Binder edits against a helical patch of a YCII-related protein

The binder covered a mostly helical patch on a YCII-related domain-containing protein from Actinomycetes. Alanines, prolines and a tryptophan gave this surface its nonpolar character, with acidic and other polar side chains alongside them. The binder was a miniprotein of 86 residues.

Target sequence: MFHVLKSTYLQPPDIVNQTRPAHLEWLKGEVAAGRIVLAGRLEDETGAVLITGDISADEARAIVDDDPYTAAEVARYELTPFNGAFRAPGL

Starting binder sequence: NDLEGLSPEEREERLARTERRARAIRRFYARLLARGDPAKAQSILAGLYKSFSPHLKRQLTEIFEGSDDPIARSIARVYRAVDANQ

The two are predicted to dock like this:
């Protein structure tokens, strides 16, 4: 299954931004490994959306548990699985 | 104080969450170190630590200092270095 990982920020932008450098390095690693295939902030900047590759639900949980934002308690995630029936080349 | 007034089940859950958080930080740092730039990995780890609440800093430092794992001990050294400069 593919997964939508929707984050919601729990702290003001100034506090989230203190953790953001570590979060971006984590995200860079997940993208390089192919576990995350697309990521970006919501337009209203209340959180972000990350899209996983084809992985298990346990692996998707492990991804969000390893995000520095989770460790610092500046964001929480909602995970929504979907079958990825139509995919861009390379997914 | 975070455990004050909690049921035994709630206390056990809180402690397990902190331990899972420590393992997640160890995995994160191990992955950073694997990129081959230890000075950058240490800088990123220090920056993350600085973003933690005072209570979380104490809890994590105790866990990492008490570990036999070389990566966990190196995390504790970075945390102590940050604390020494504050």
């Amino acid at each position: 299954m593919f997964h939508v990982l929707k984050s919601t920020y729990l702290q003001p932008p100034d506090i989230v931004n203190q953790t953001r450098p570590a979060h971006l390095e984590w995200l860079k690693g997940e993208v390089a490994a192919g576990r995350i295939v697309l990521a970006g902030r919501l337009e209203d900047e209340t959180g972000a959306v990350l899209i996983t590759g084809d992985i298990s639900a346990d692996e998707a949980r492990a991804i969000v548990d390893d995000d520095p934002y989770t460790a610092a308690e500046v964001a929480r995630y909602e995970l929504t699985p979907f079958n990825g029936a139509f995919r861009a080349p390379g997914l | 104080n975070d455990l004050e007034g909690l049921s035994p089940e709630e206390r056990e859950e809180r402690l397990a969450r902190t331990e899972r958080r420590a393992r997640a930080i160890r995995r994160f740092y191990a992955r950073l170190l694997a990129r081959g730039d230890p000075a950058k990995a240490q800088s990123i780890l220090a920056g993350l630590y600085k973003s933690f609440s005072p209570h979380l800093k104490r809890q994590l430092t105790e866990i990492f200092e008490g570990s036999d794992d070389p990566i966990a001990r190196s995390i504790a050294r970075v945390y102590r270095a940050v604390d020494a400069n504050q």

At the start, the binder's first helix presented Arg21, Ile25, Arg27, Phe28, Arg31 and Arg35 to the target. Its second helix supplied Ile44, Leu48 and Ser51, and a loop added Phe52. Each trial edited the best design so far, called the current lead. All structures and effects on binding were a model's predictions, not measurements.

1. With R21K and F28N introduced, predicted affinity fell. Binder Lys21 kept arginine's salt bridge to target Glu73 but lost its hydrogen bond to the Ala71 backbone. Binder Phe28 had rested against target Ala22, Trp26 and Pro68, whereas Asn28 offered only a hydrogen bond to the Asp66 backbone. Either edit could have been responsible.

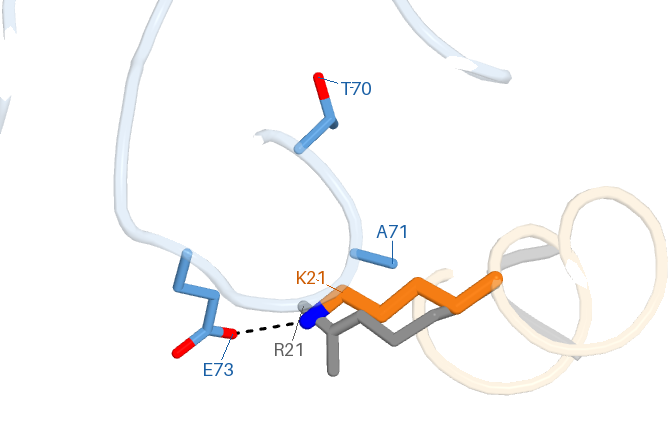
R21K near target Thr70, Ala71 and Glu73, with the old side chain gray, the new one orange and target residues blue. Dashes in these pictures mark polar contacts in a single prediction; the discussion ignores those that don't recur across predictions.

2. The L48M variant, built from the current lead, was the weaker predicted binder. Binder Met48 touched target Ala22 and Pro68, as leucine had. Binder Ser51 lost its packing against target Gln18 and Thr19, while binder Leu32 and Lys40 gained contacts with target Glu25, apparently an unfavorable exchange.

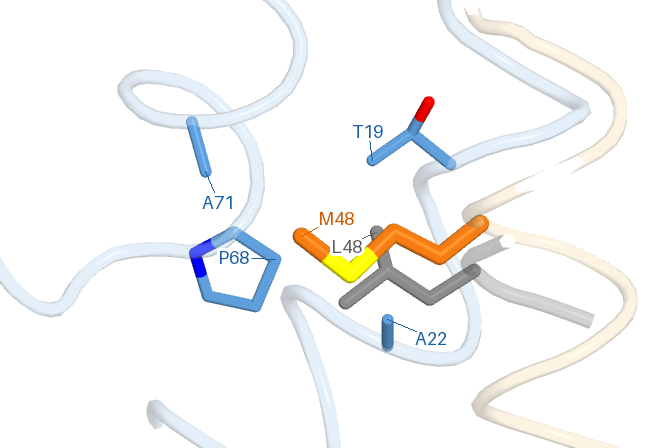
L48M beside target Thr19, Ala22, Pro68 and Ala71.

3. For L48A, the computed verdict was a large loss. Binder Leu48 had covered target Ala22 and Pro68, but the alanine variant could not be placed reliably on the target. A lone methyl group was probably too small to fill that nonpolar space.

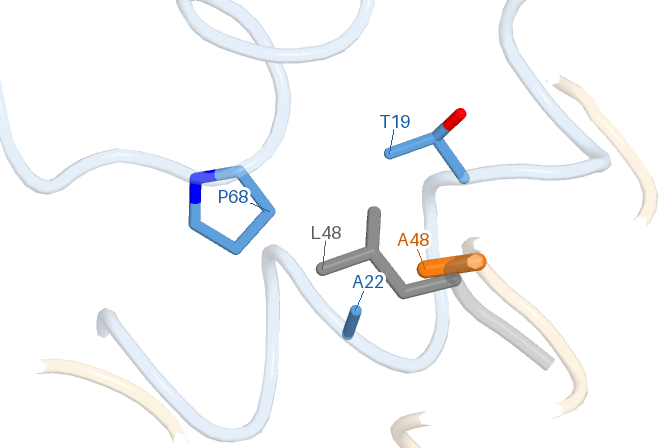
L48A beside target Thr19, Ala22 and Pro68.

4. Per the model, F28M probably lowered affinity. Binder Met28 still reached target Ala22 but gave up the contacts that phenylalanine had made with Trp26 and Pro68. A slender, flexible chain seemed a poor substitute for a broad ring, although both are nonpolar.

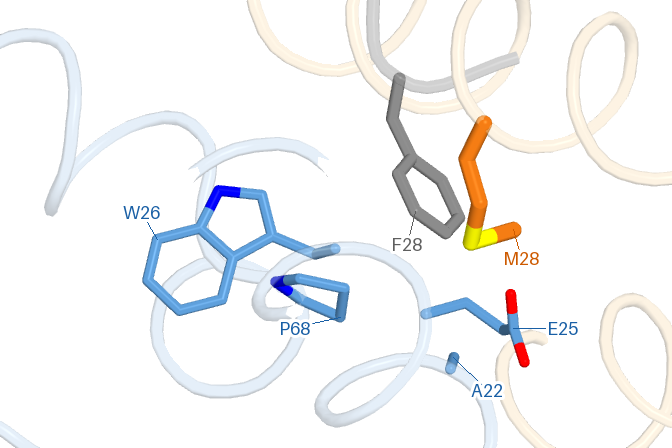
F28M with target Ala22, Glu25, Trp26 and Pro68.

5. According to the model, F28Y greatly decreased binding. No dependable arrangement of the complex emerged. Tyrosine adds only a hydroxyl, which suggested that the site of binder Phe28, against target Ala22, Trp26 and Pro68, lacked either room or a hydrogen-bonding partner for that group.

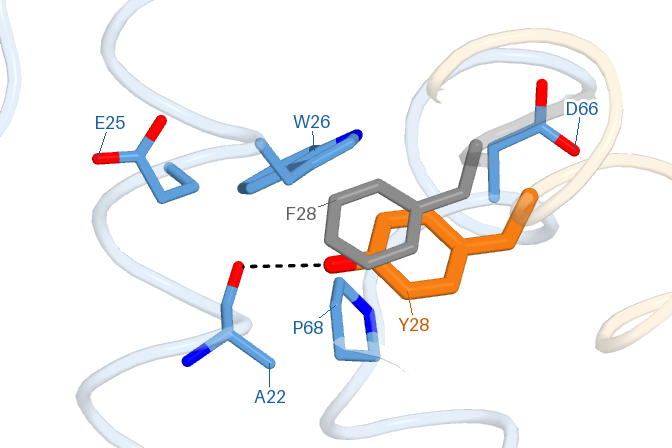
F28Y with target Ala22, Glu25, Trp26, Asp66 and Pro68.

6. With G47S and F64Y introduced, computed affinity dropped. Binder position 47, in the second helix, only grazed target Gln18 before and after, and binder position 64, in the third, made no lasting target contact in either form. The contacts did not explain the loss.

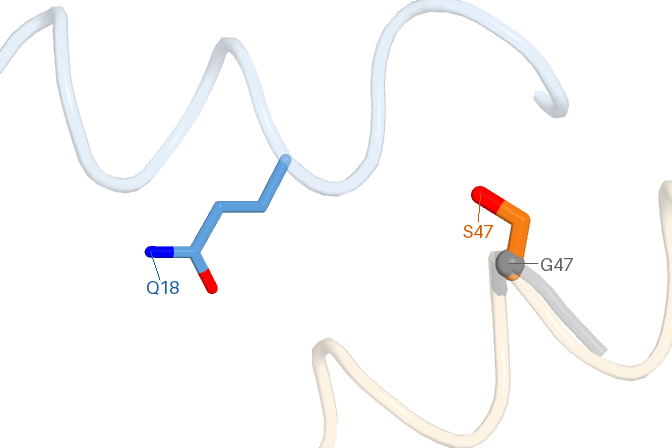
G47S near target Gln18.

7. The L48G variant was predicted to bind far more weakly than the current lead, and its placement was uncertain. Glycine removed the binder side chain that had met target Ala22 and Pro68, and its flexibility may also have loosened the binder's second helix.

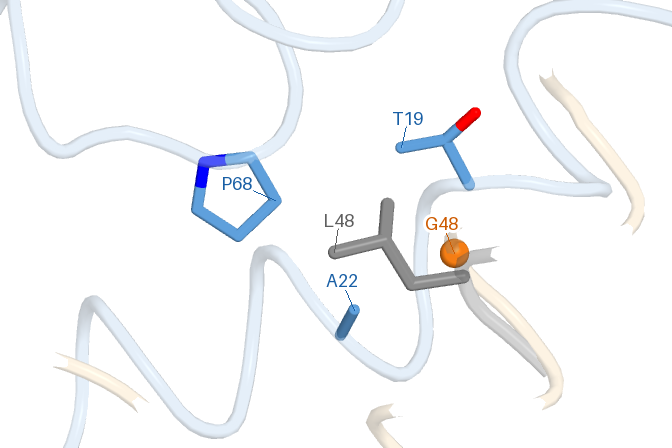
L48G laid onto the earlier design's pose, with target Thr19, Ala22 and Pro68.

8. For I25V with F28E, the predicted verdict was a large loss. Binder Ile25 had touched target Ala71, and binder Phe28 had covered target Ala22, Trp26 and Pro68, but the new contacts could not be assigned. A charge on this nonpolar spot, near acidic target residues, was a plausible cause, though the shorter valine may have contributed.

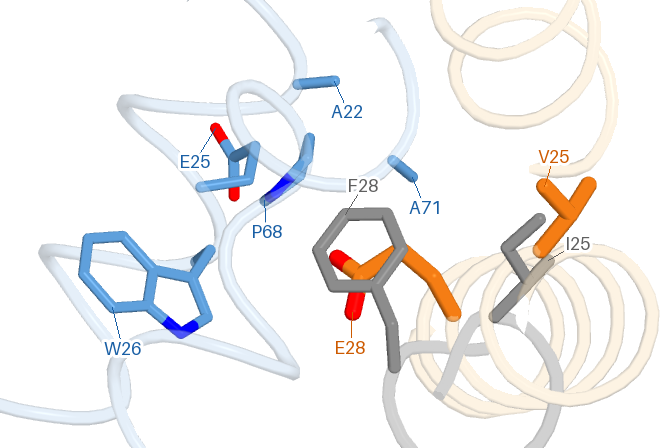
F28E and I25V with target Ala22, Glu25, Trp26, Pro68 and Ala71.

9. Per the model, R27P likely cut affinity sharply. Binder Arg27 had formed a salt bridge with target Asp66, and the variant had no well-defined position on the target. Proline lacks the charge and also tends to break helices, so this trial could not reveal the worth of the salt bridge alone.

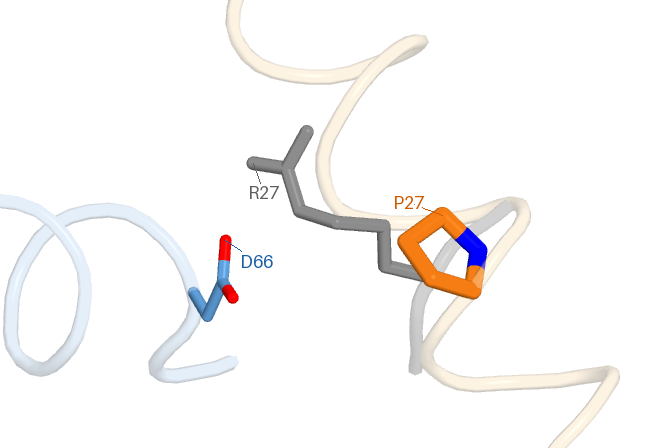
R27P overlaid on the earlier design's pose, near target Asp66.

10. According to the model, R21H increased binding. Binder Arg21 had made a salt bridge to target Glu73 and a hydrogen bond to the Ala71 backbone. His21 lost those bonds but still lay against both residues, reached target Thr70 and hydrogen-bonded to Glu73. Binder Leu56 also gained contact with target Ala72 and Glu73, so the compact ring may have allowed a closer fit. This variant became the current lead.

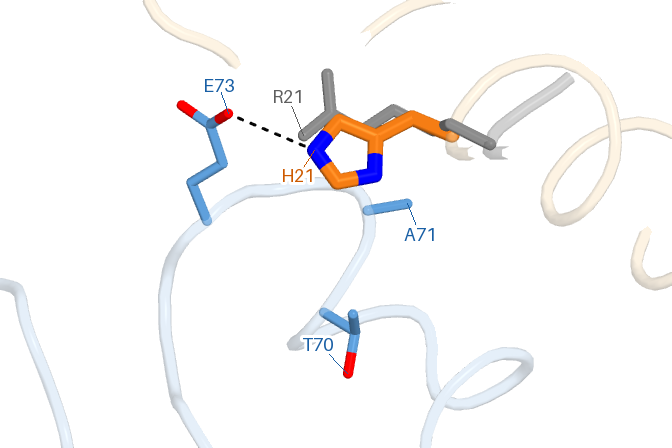
R21H beside target Thr70, Ala71 and Glu73.

11. With H21W introduced, predicted affinity fell steeply, and the binder could not be positioned with confidence. The larger double ring probably did not fit where binder His21 had met target Thr70, Ala71 and Glu73, or could not reproduce its hydrogen bond.

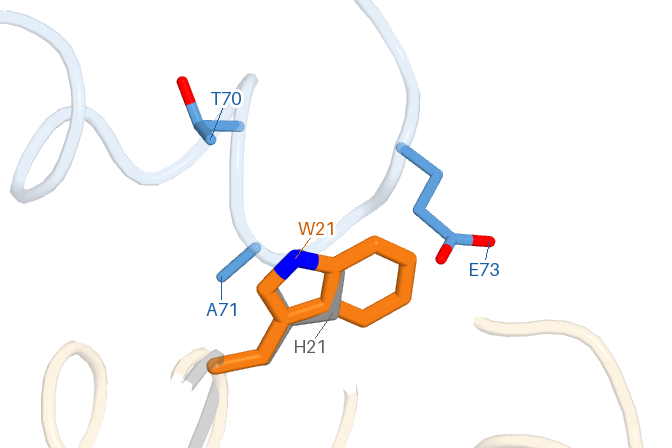
H21W laid onto the earlier design's pose, with target Thr70, Ala71 and Glu73.

12. The L48M variant, built this time from the current lead carrying His21, was the stronger predicted binder. Binder Leu48 had touched target Ala22 and Pro68, whereas Met48 lay across Pro68, Ala71 and Ala72. Binder Phe28, Leu32 and Lys40 gained contacts with target Glu25. The same edit had lost in trial 2, where only binder position 21 differed, so histidine may have shifted the fit enough for methionine to reach new partners. The edit was carried forward.

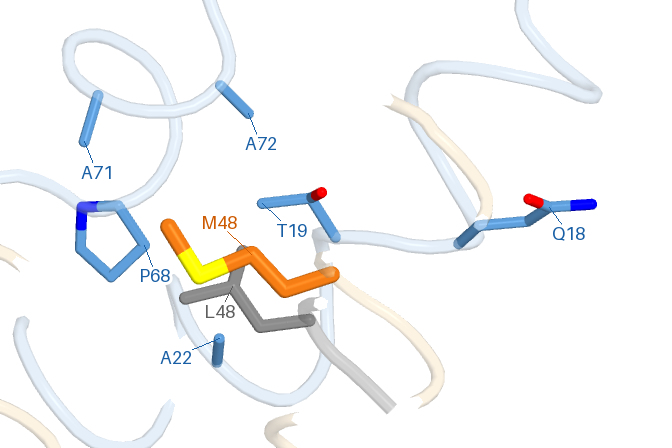
L48M among target Gln18, Thr19, Ala22, Pro68, Ala71 and Ala72.

13. For I25D with M48N, the computed verdict was a heavy loss, with no trustworthy picture of the complex. Both original binder side chains had touched target Ala71, and Met48 had also covered Pro68 and Ala72. Polar groups would probably shed water there for little return, but the two effects could not be separated.

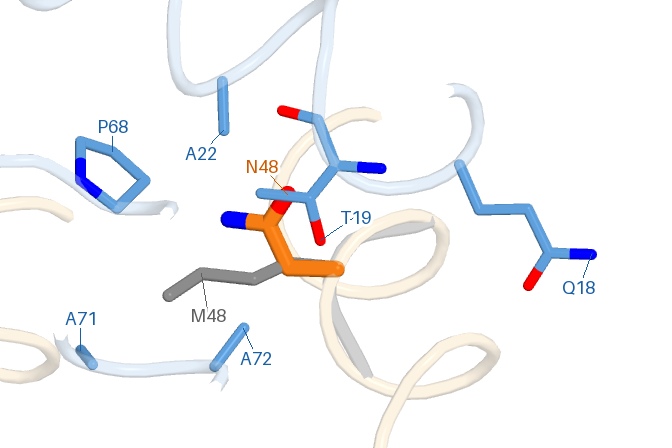
M48N overlaid on the earlier design's pose, with target Gln18, Thr19, Ala22, Pro68, Ala71 and Ala72.

14. Per the model, H21N with G47T probably lowered affinity by a wide margin. Binder Asn21 kept contact with target Ala71 but lost Thr70 and Glu73. Binder Gly47 had only brushed target Gln18 and Thr19, whereas Thr47 pressed on target Pro21, which binder Ile44 no longer touched. Both edits could have contributed.

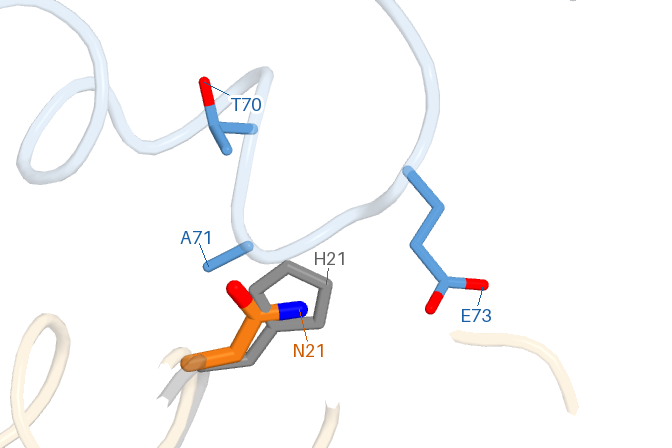
H21N near target Thr70, Ala71 and Glu73.

15. According to the model, G47Q strongly decreased binding. Unlike glycine, binder Gln47 leaned on target Pro21. Binder Ile44 lost that proline, and binder Met48 lost target Ala71 and Ala72. A side chain here seemed to wedge the second helix away from the target, so glycine's value may have been the room it left.

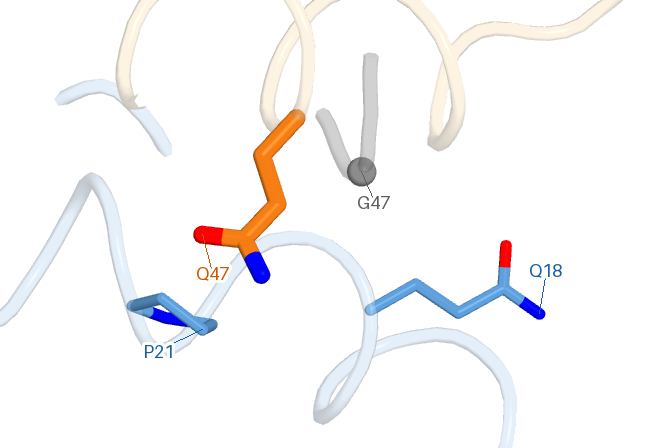
G47Q beside target Gln18 and Pro21.

16. With R17K introduced, predicted affinity held about steady. Arg17, in the binder's first helix, had formed a salt bridge with target Glu73, which Lys17 hardly reached. That bridge apparently added little, and the current lead was retained.

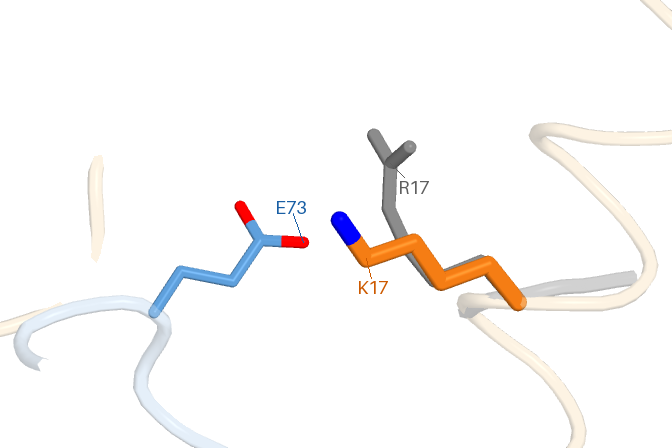
R17K near target Glu73.

17. The variant with F52M and H55M was a stronger predicted binder than the current lead. Binder Met52 touched target Ala72 as phenylalanine had, and binder position 55, in the third helix, had no steady target contact before or after. Binder Arg14 gained a salt bridge to target Glu73, while binder Lys40 and Ile44 lost contacts with target Glu25. These shifts did not clearly explain the gain, and neither edit could be credited alone. Both were carried forward.

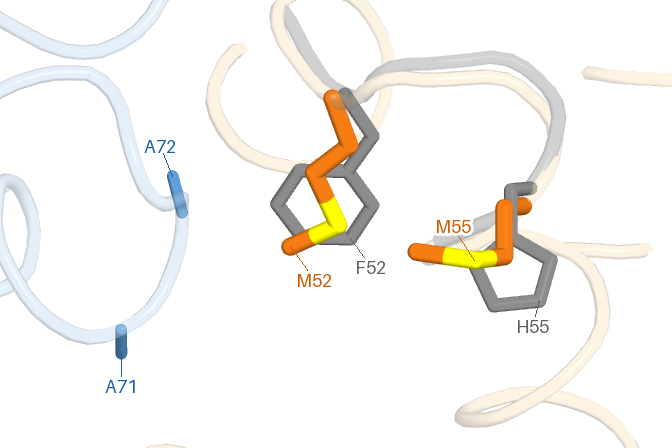
F52M and H55M with target Ala71 and Ala72.

18. For M48V, the computed verdict was roughly neutral. Binder Val48 touched target Thr19 in place of methionine's partners Pro68, Ala71 and Ala72. A medium-sized nonpolar side chain could apparently occupy this space in more than one way. The current lead kept methionine.

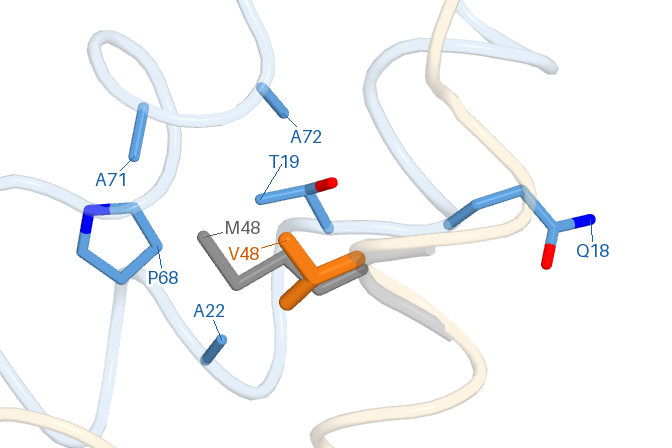
M48V among target Gln18, Thr19, Ala22, Pro68, Ala71 and Ala72.

19. Per the model, M48W probably reduced affinity. Binder Trp48 kept target Pro68 and Ala71, lost Ala72, and added Thr19, Ala22 and a hydrogen bond to the Pro68 backbone. The broader contact did not pay, perhaps because the bulky ring strained the surrounding fit.

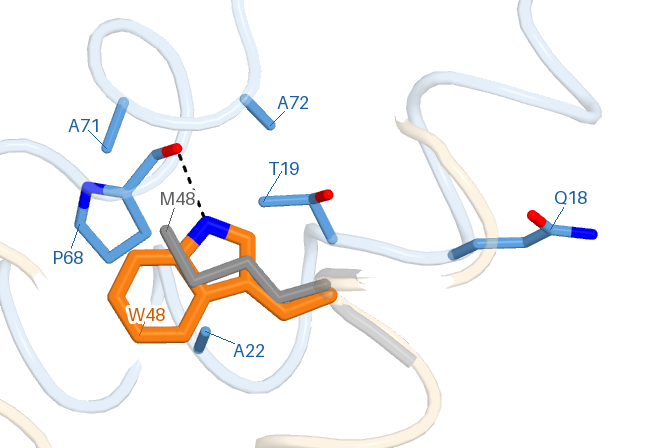
M48W among target Gln18, Thr19, Ala22, Pro68, Ala71 and Ala72.

The best design overall came from trial 17 and carried R21H, L48M, F52M and H55M. It was predicted to bind far better than the start, with a confidently modelled interface.

Final binder sequence: NDLEGLSPEEREERLARTERHARAIRRFYARLLARGDPAKAQSILAGMYKSMSPMLKRQLTEIFEGSDDPIARSIARVYRAVDANQ

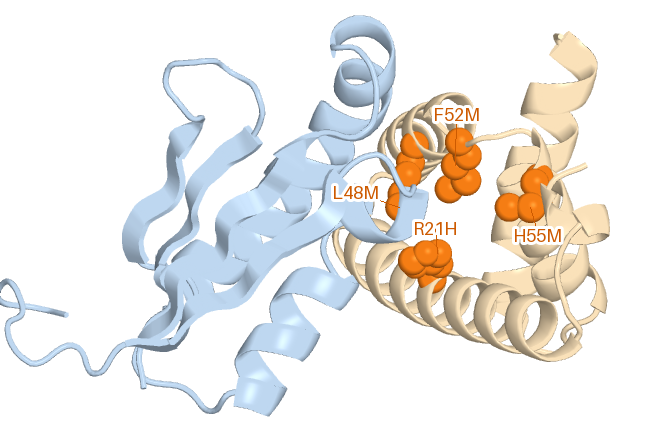
The final complex, with the target pale blue, the binder pale orange and side chains that differ from the start as orange spheres.

Against this target, the predictions favored well-fitted nonpolar side chains over the alanines and Pro68. Binder position 28 did best with phenylalanine against target Ala22, Trp26 and Pro68, where even methionine and tyrosine fell short. Binder position 48 called for a medium-sized nonpolar residue: methionine beat leucine once binder His21 was present, and valine later did about as well. Histidine was preferred at binder position 21, facing target Thr70, Ala71 and Glu73, and glycine at binder position 47.

Around these positions, the best design placed binder Ile25 on target Ala71 and binder Met52 on target Ala72. Binder Arg14, Arg27 and Arg35 paired with target Glu73, Asp66 and Glu25, respectively, though the value of these supporting contacts was not isolated. On the binder, the predictions argued against tryptophan at position 21 or 48, tiny residues at 48, added bulk at 47 and proline at 27. Less directly, the paired edits also weighed against polar side chains facing the target's nonpolar patch.